# Side-chain changes in a nanobody modelled against a halobacterial ester cyclase

The starting design is a nanobody that sits against a helix and neighbouring loops of an ester cyclase from Halobacteria. Nothing was tested at the bench: all structures and effects on binding are computed predictions.

Target sequence: MVTIGDENKELVRRVNDGLNEQSREVFAALHADDVVVHDGSEEIRGIDAALEHESELWTAFPDIHHTLETVLADGDEVAYRFTATGTHEGPFHGVPPTGRAFEITGHGSVRIEDGELAEVWLDYDALGMLRQLGVVDSPSE

Starting nanobody: QVQLQESGGGLVQAGGSLRLSCAASGNTSGLNVMGWYRQAPGKEREFVAAITRGGDTGYADSVKGRFTISRDNAKNTVYLQMNSLKPEDTAVYYCASIFGSYWGQGTQVTVSS

Structure prediction before any mutation:
């Protein structure tokens, strides 16, 4: 028997697949027009701004890939743990490409409304990413 | 609600030194990674140096060994010590939060030959 939780988890997996394919069309189809994305301390409102944000990541890390590790659903909410990888081949927050790779973990959750992602929360190891990319070094090195 | 204010720019001869300061005010609790950028006339803004709240640093290749970034967390101030200055270091220098949207207004550094 397929539950609402099973359907909501599958939606998140489809969103993740679309992100890994860098598909603007899939992204737009699976997010509400008025989606709100909380990327750490940043708030991004609306589908156009959310797509622009993703496009900047795809430019900085053309091989960016997200693997969903744990996916849990309760009602209209889904929470997930992920591993993200990429190679720094474009500008990232004004830092020119370093050519170095990163591998970090993070967590997210989404609120689903009418079969679309209405609100997204993302928190990930941004400092670890900067260290791996060589933007900053450990004092002990 | 964060304001960043640079100071310490000026005119200096090649081989000289300057120290830039960036004072942060307002709600500074989210300023974990701070940096310096510069923009020369007719060029795109480029990364110069970054520092974490914990003291980890990184530098652009063009300034390694000549520039040192530091910070005083108690004063909410970030510094850029610039030694062995060259004419190609001439630019407007900007303080910024690396992941946030906060930028200073910039301070002019001019290195004469």
């Amino acid at each position: 028997m397929v539950t609402i939780g099973d359907e909501n988890k599958e939606l998140v997996r489809r969103v993740n697949d679309g992100l890994n394919e860098q598909s603007r069309e899939v992204f737009a189809a699976l997010h509400a027009d008025d989606v709100v994305v909380h990327d750490g301390s940043e708030e991004i409102r609306g589908i156009d701004a959310a797509l622009e944000h993703e496009s900047e990541l795809w430019t900085a890390f053309p091989d960016i890939h997200h693997t969903l590790e744990t996916v849990l659903a309760d009602g209209d909410e889904v929470a997930y743990r992920f591993t993200a990888t990429g190679t720094h081949e474009g500008p990232f927050h004004g830092v020119p490409p370093t050519g170095r790779a990163f591998e970090i973990t993070g967590h997210g959750s989404v609120r689903i409304e009418d079969g679309e992602l209405a609100e997204v929360w993302l928190d990930y190891d941004a400092l670890g990413m900067l260290r791996q990319l060589g933007v900053v070094d450990s004092p002990s090195e | 609600q964060v304001q960043l204010q640079e100071s310490g720019g000026g005119l200096v001869q090649a081989g000289g030194s300057l120290r830039l300061s960036c004072a942060a005010s307002g709600n500074t609790s989210g300023l974990n990674v701070m940096g310096w950028y510069r923009q020369a006339p007719g060029k795109e803004r480029e990364f110069v140096a970054a520092i974490t709240r914990g003291g980890d640093t990184g530098y652009a290749d063009s300034v390694k060994g000549r520039f040192t970034i530091s910070r005083d967390n108690a004063k909410n101030t970030v510094y850029l010590q610039m030694n062995s200055l060259k004419p190609e270091d001439t630019a407007v220098y900007y303080c910024a939060s690396i992941f946030g949207s906060y930028w200073g207004q910039g301070t002019q550094v001019t290195v004469s030959s």

Residues are numbered sequentially along each chain, not by an antibody scheme. In the binder's CDR3, F99 rests among target F92, H93, A126 and L130, while the backbone of I98 hydrogen-bonds to target H93. From the framework, Y37 bonds to the backbone of that histidine and touches target G94, and F47 covers target V95. V33 of CDR1 meets target L130.

In CDR2, T52 lies against target L127 and V136, D56 forms a salt bridge with target R131, and T57 pairs backbone to backbone with target D137. Each round alters the working design, meaning the best design found up to that point.

## Round 1: G to P at position 58

With G to P at position 58, the predicted interface is far worse than that of the working design. The glycine only grazes target V135 and V136, and the proline variant has no reliable placement. Proline restricts the backbone and may disturb the adjacent bond from binder T57 to target D137. Glycine stays.

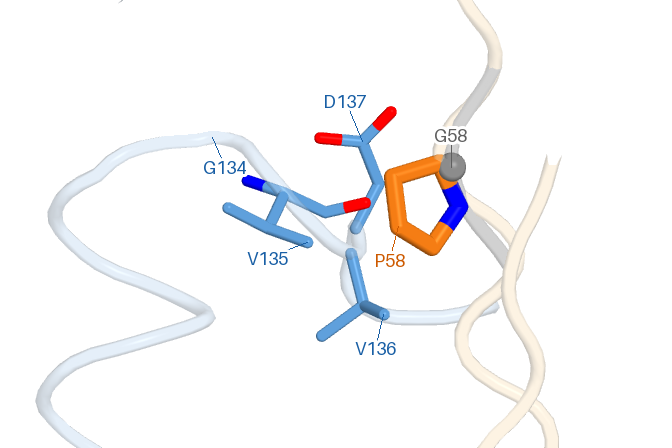
G to P at position 58, overlaid on the earlier pose, with the old residue in gray, the new in orange and target G134 to D137 in blue. Dashes in these pictures mark polar contacts in a single prediction; some don't hold up in repeat predictions, and the text doesn't count them.

## Round 2: F to T at position 99

As a result of F to T at position 99, predicted affinity is essentially neither gained nor lost. Threonine keeps target L130 but gives up F92, H93 and A126, and binder D56 loses its packing against target D137. The contacts do not explain why this costs so little. The working design keeps phenylalanine.

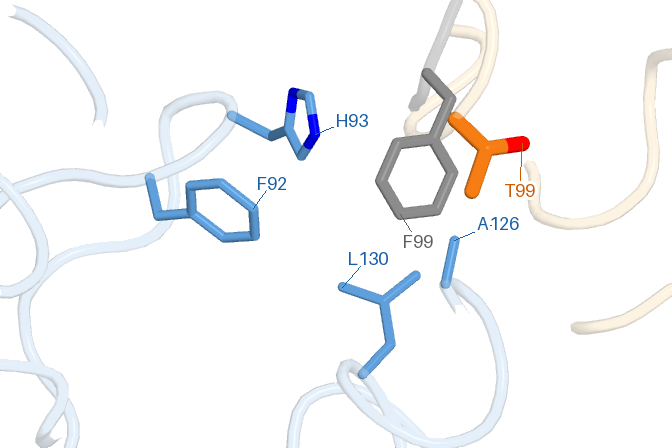
F to T at position 99, with target F92, H93, A126 and L130.

## Round 3: T to E at position 52

With T to E at position 52, the binder is predicted to underperform the working design. Threonine lies against target L127 and V136, whereas the glutamate variant cannot be placed with confidence. A longer, charged side chain probably suits these nonpolar neighbours poorly, even with target R131 nearby. The change is dropped.

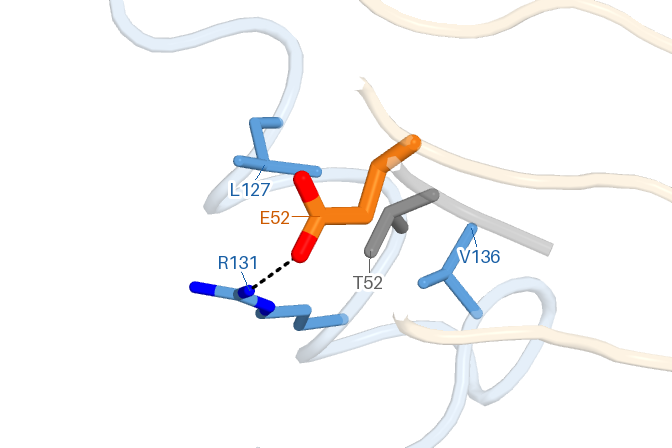
T to E at position 52, with target L127, R131 and V136.

## Round 4: A to E at position 50

A to E at position 50 is likely a large setback. Alanine just reaches target V135 and V136, and with glutamate no dependable complex emerges. A plausible reason is the cost of removing a carboxylate from water beside valines that cannot compensate its charge. Alanine is retained.

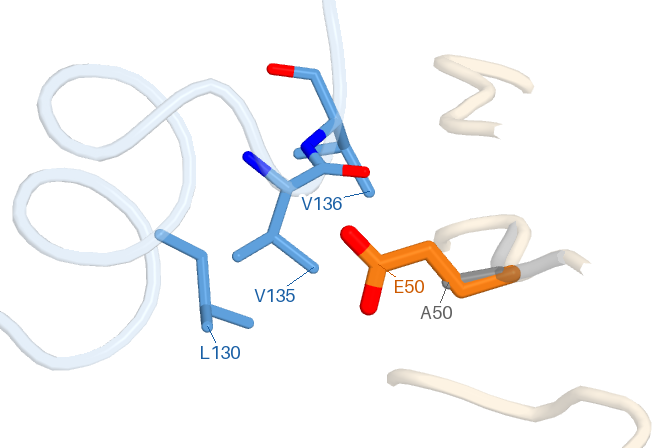
A to E at position 50, overlaid on the earlier pose, with target L130, V135 and V136.

## Round 5: F to Y at position 99

With F to Y at position 99, the modelled interface is better than that of the working design. The ring still lies among target F92, H93, A126 and L130, and tyrosine adds a hydrogen bond to the backbone of A126. Gaining a polar contact without giving up packing probably accounts for the advantage. Tyrosine is carried forward.

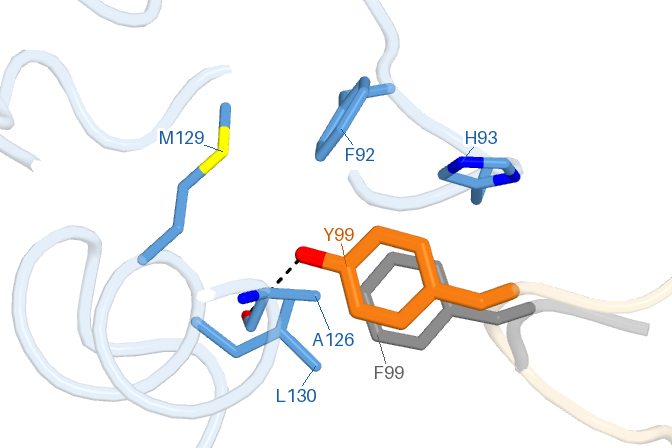
F to Y at position 99, with target F92, H93, A126, M129 and L130.

## Round 6: R to I at position 53, T to Q at 57, I to V at 98 and Y to F at 99

As a result of these four changes, the binder gains predicted affinity. Position 53 has no lasting contact with the target before or after, and positions 57 and 98 keep their backbone bonds to target D137 and H93, respectively. The return to phenylalanine preserves the ring's packing but removes the bond to target A126.

The contacts therefore do not explain the gain, and no single change can be credited. All four enter the working design.

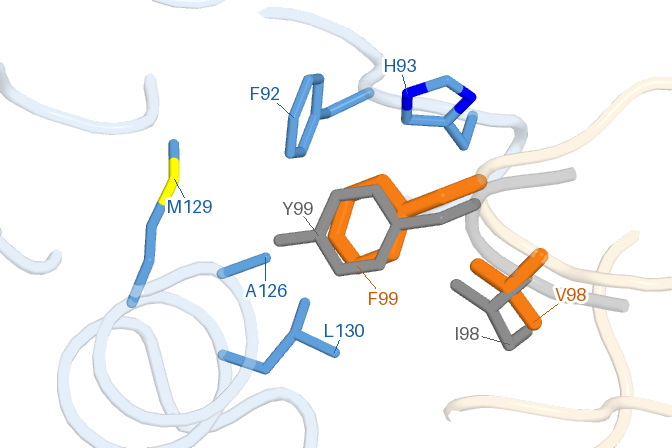
Y to F at position 99 and I to V at 98, with target F92, H93, A126 and L130.

## Round 7: D to Q at position 56, V to L at 98, F to H at 99 and S to H at 101

Carrying these changes, the binder is predicted to underperform the working design by a wide margin. At position 56, the salt bridge to target R131 becomes a neutral hydrogen bond. The pose also shifts. Binder L98 bonds through its backbone to target E42 instead of H93, and lies against target A126 and L130. Binder H99 leaves the phenylalanine's packing site for target D39, E42 and Y124, while binder H101 reaches target D39, E42, I44 and H53.

Framework Y37 loses its hold on target H93 and G94. The new contacts seem a poor exchange for the original ones, though the individual changes cannot be separated. None is kept.

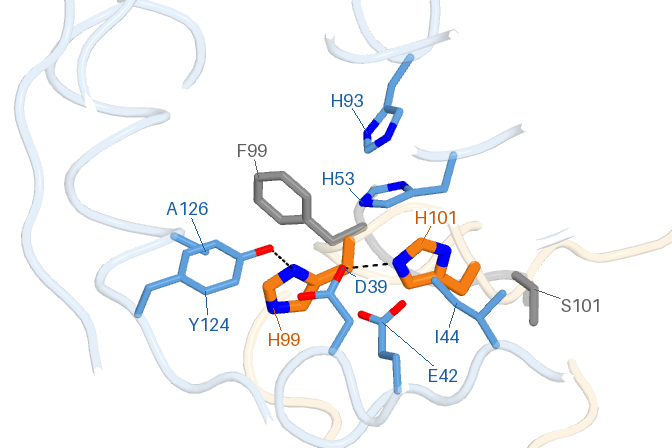
F to H at position 99 and S to H at 101, with target D39, E42, I44, H53, H93 and Y124.

## Round 8: V to I at position 33

V to I at position 33 is likely a setback. Valine touches target L130, and isoleucine reaches A126 as well, so lost contact is not the explanation. The extra carbon may crowd a surface that binder F99 already occupies. Valine remains.

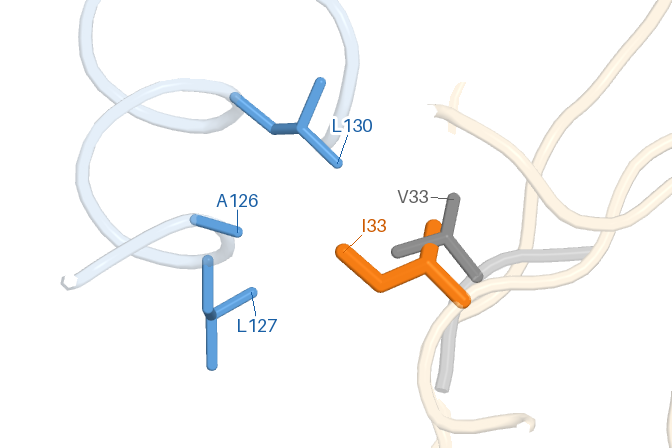
V to I at position 33, with target A126, L127 and L130.

## Round 9: Q to T at position 57, G to A at 58, V to L at 98 and F to L at 99

The interface computed for this combination is far worse than that of the working design. The variant finds no convincing pose, so the fate of the backbone bonds to target D137 and H93 is unknown. Threonine at 57 was tolerated in the starting design, which casts suspicion on the added methyl at 58 or the two leucines in CDR3. The set is discarded.

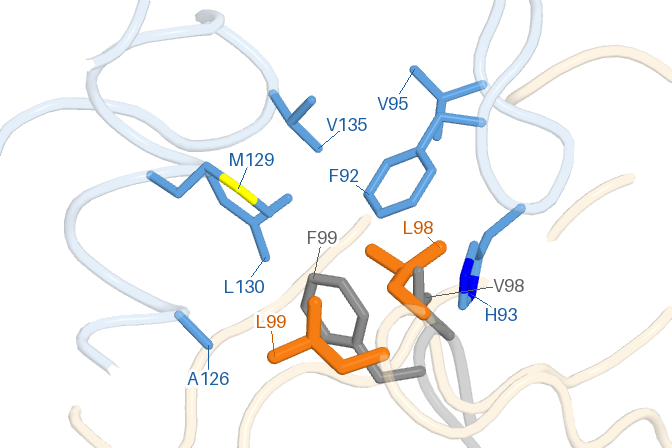
F to L at position 99 and V to L at 98, with target F92, H93, V95, A126 and L130.

## Round 10: V to T at position 98

As a result of V to T at position 98, much predicted affinity is lost. Valine bonds to target H93 through its backbone, which threonine could also do, yet the variant cannot be placed reliably. Because the two residues are similar in shape, the result suggests that this position needs a nonpolar side chain, perhaps to support CDR3. Valine is kept.

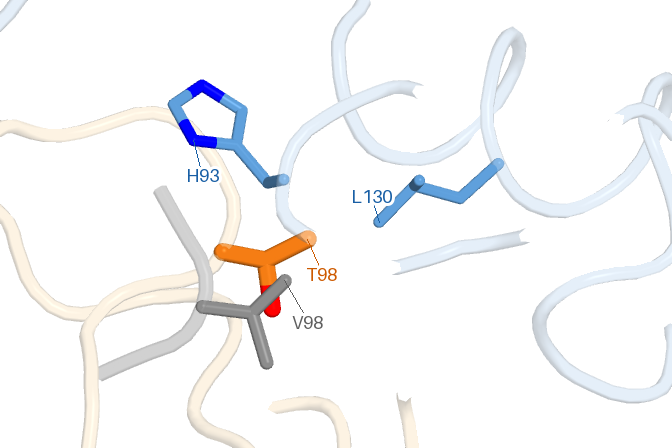
V to T at position 98, with target H93 and L130.

## Round 11: A to I at position 50

With A to I at position 50, the binder is predicted to outperform the working design by a wide margin. Alanine only brushes target V136, whereas isoleucine sits against target V135. Binder V98 also gains packing with target H93, while binder Y37 loses its contact with target G94.

Isoleucine probably fills a hydrophobic space that alanine leaves open. Since glutamate fared badly here, the added volume appears useful only when it is nonpolar. Isoleucine joins the working design.

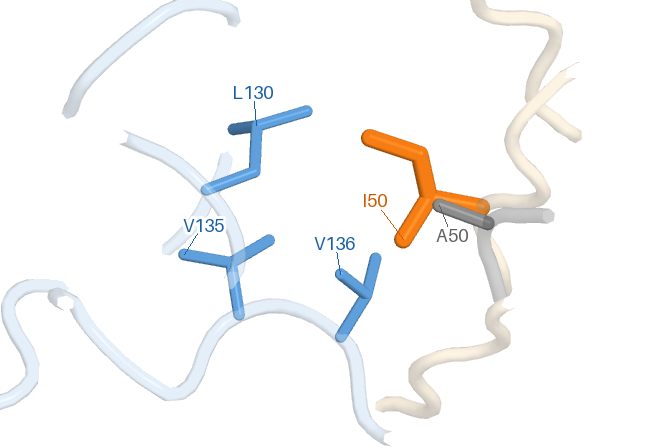
A to I at position 50, with target L130, V135 and V136.

## Round 12: G to E at position 58

G to E at position 58 is likely a large setback. Glycine skims target V135 and V136, and the glutamate variant has no trustworthy pose. That residues as different as proline and glutamate both fare badly suggests a lack of room, or a backbone shape that needs glycine. The change is rejected.

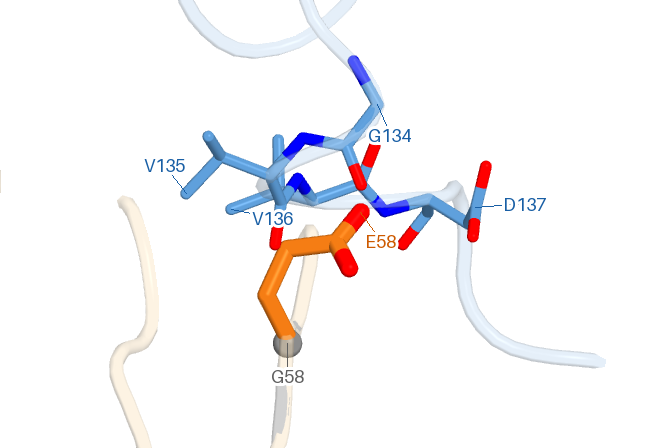
G to E at position 58, overlaid on the earlier pose, with target G134 to D137.

## Round 13: I to S at position 50, T to L at 52, D to E at 56 and G to A at 58

With these CDR2 changes, the predicted interface is far worse than that of the working design, and no well-defined complex emerges. Serine removes the hydrophobic bulk facing target V135, leucine enlarges the residue beside target L127 and V136, glutamate lengthens the acid paired with target R131, and alanine adds a methyl at 58. Any of these could contribute, and none is adopted.

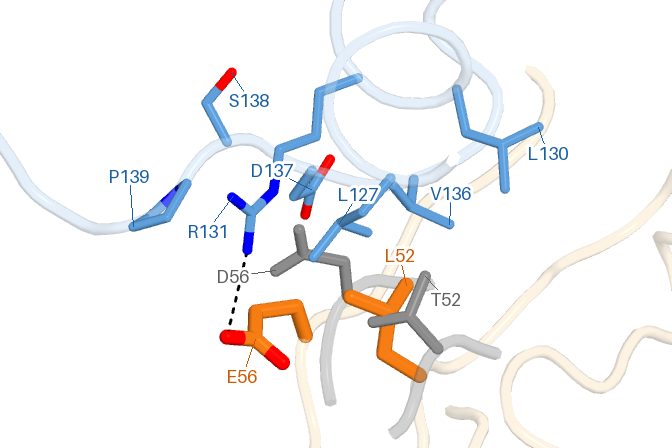
D to E at position 56 and T to L at 52, with target L127, L130, R131 and V136 to P139.

## Round 14: F to I at position 99

As a result of F to I at position 99, predicted affinity falls. Isoleucine retains target H93 but loses F92, A126 and L130. Although hydrophobic, it apparently cannot span the target's loop and helix as the flat ring does. Phenylalanine stays.

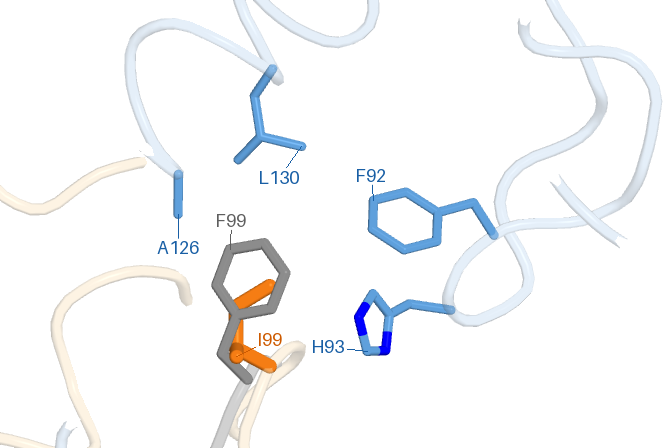
F to I at position 99, with target F92, H93, A126 and L130.

## Round 15: N to T at position 32, G to L at 55, D to Y at 56 and F to I at 99

With these four changes, the binder is expected to fall far short of the working design. Position 32 loses a faint contact with target L127, while binder L55 settles against target P139 and binder G30 gains a backbone bond to target S41. Binder Y56 spreads over target L127, R131 and V136 to P139, but forms no salt bridge. Binder I99 only grazes target E42, H93 and A126.

Isoleucine at 99 is unfavourable alone, and losing the charge pair may add to the cost. The working design is unchanged.

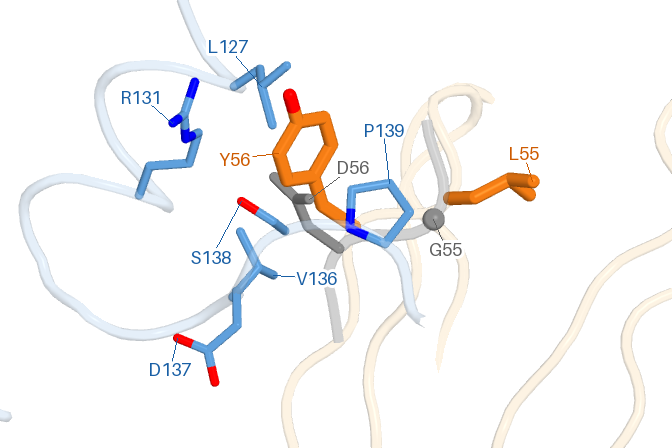
D to Y at position 56 and G to L at 55, with target L127, R131 and V136 to P139.

## Round 16: F to A at position 99

F to A at position 99 is likely a large setback. Alanine touches target E42 and abandons the ring's contacts with target F92, H93, A126 and L130. Lost packing is a plausible cause, but size cannot be the whole explanation, since threonine was tolerated. Threonine kept target L130, which alanine and isoleucine both lose, although it was tried in an earlier design. Phenylalanine is retained.

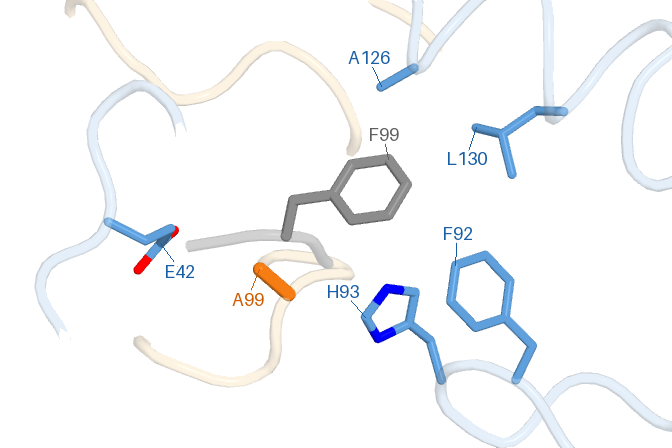
F to A at position 99, with target E42, F92, H93, A126 and L130.

## Round 17: D to P at position 56

With D to P at position 56, the modelled interface is worse than that of the working design. Proline still lies against target V136 and D137 but cannot pair with target R131. This suggests that the salt bridge matters, though proline's rigidity may also play a part. Aspartate remains.

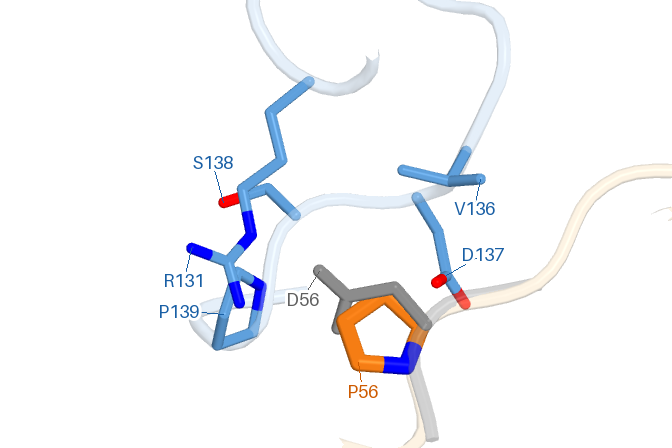
D to P at position 56, with target R131 and V136 to P139.

## The resulting design: A to I at position 50, R to I at 53, T to Q at 57 and I to V at 98

The best design overall is the one from round 11. Its interface is modelled with confidence, and it is predicted to bind far better than the starting nanobody.

Final nanobody: QVQLQESGGGLVQAGGSLRLSCAASGNTSGLNVMGWYRQAPGKEREFVAIITIGGDQGYADSVKGRFTISRDNAKNTVYLQMNSLKPEDTAVYYCASVFGSYWGQGTQVTVSS

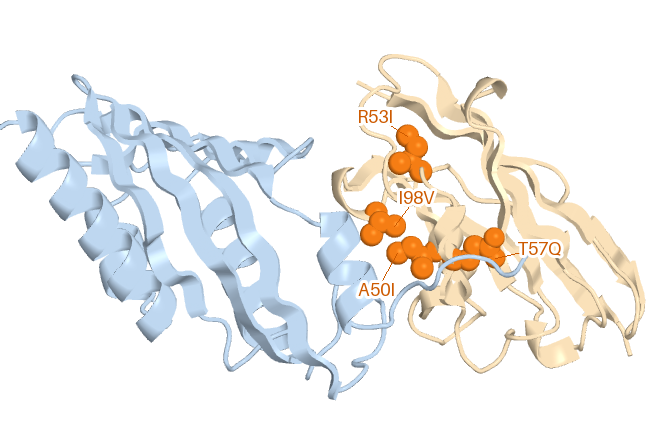
The final complex, with the target in pale blue, the binder in pale orange and the side chains that differ from the start as orange spheres.

## What the predictions favour against this target

In CDR2, the predictions favour a substantial hydrophobic side chain at position 50, with isoleucine against target V135. They also favour threonine at 52 beside target L127 and V136, aspartate at 56 paired with target R131, and glycine at 58. Position 57 holds target D137 through its backbone and accepts threonine or glutamine.

In CDR3, they favour valine or isoleucine at 98, bonded through the backbone to target H93, and an aromatic ring at 99 spanning target F92, H93, A126 and L130. Tyrosine does better than phenylalanine in the one direct comparison, but is untested in the final design. Binder V33, Y37 and F47 complete the interface against target L130, H93 and V95, respectively.

The predictions disfavour glutamate at 50 or 52, proline at 56, replacement of glycine at 58, isoleucine at 33, threonine at 98, and alanine or isoleucine at 99. They also give little reason to pursue a wider contact surface at the expense of the salt bridge and the ring's packing.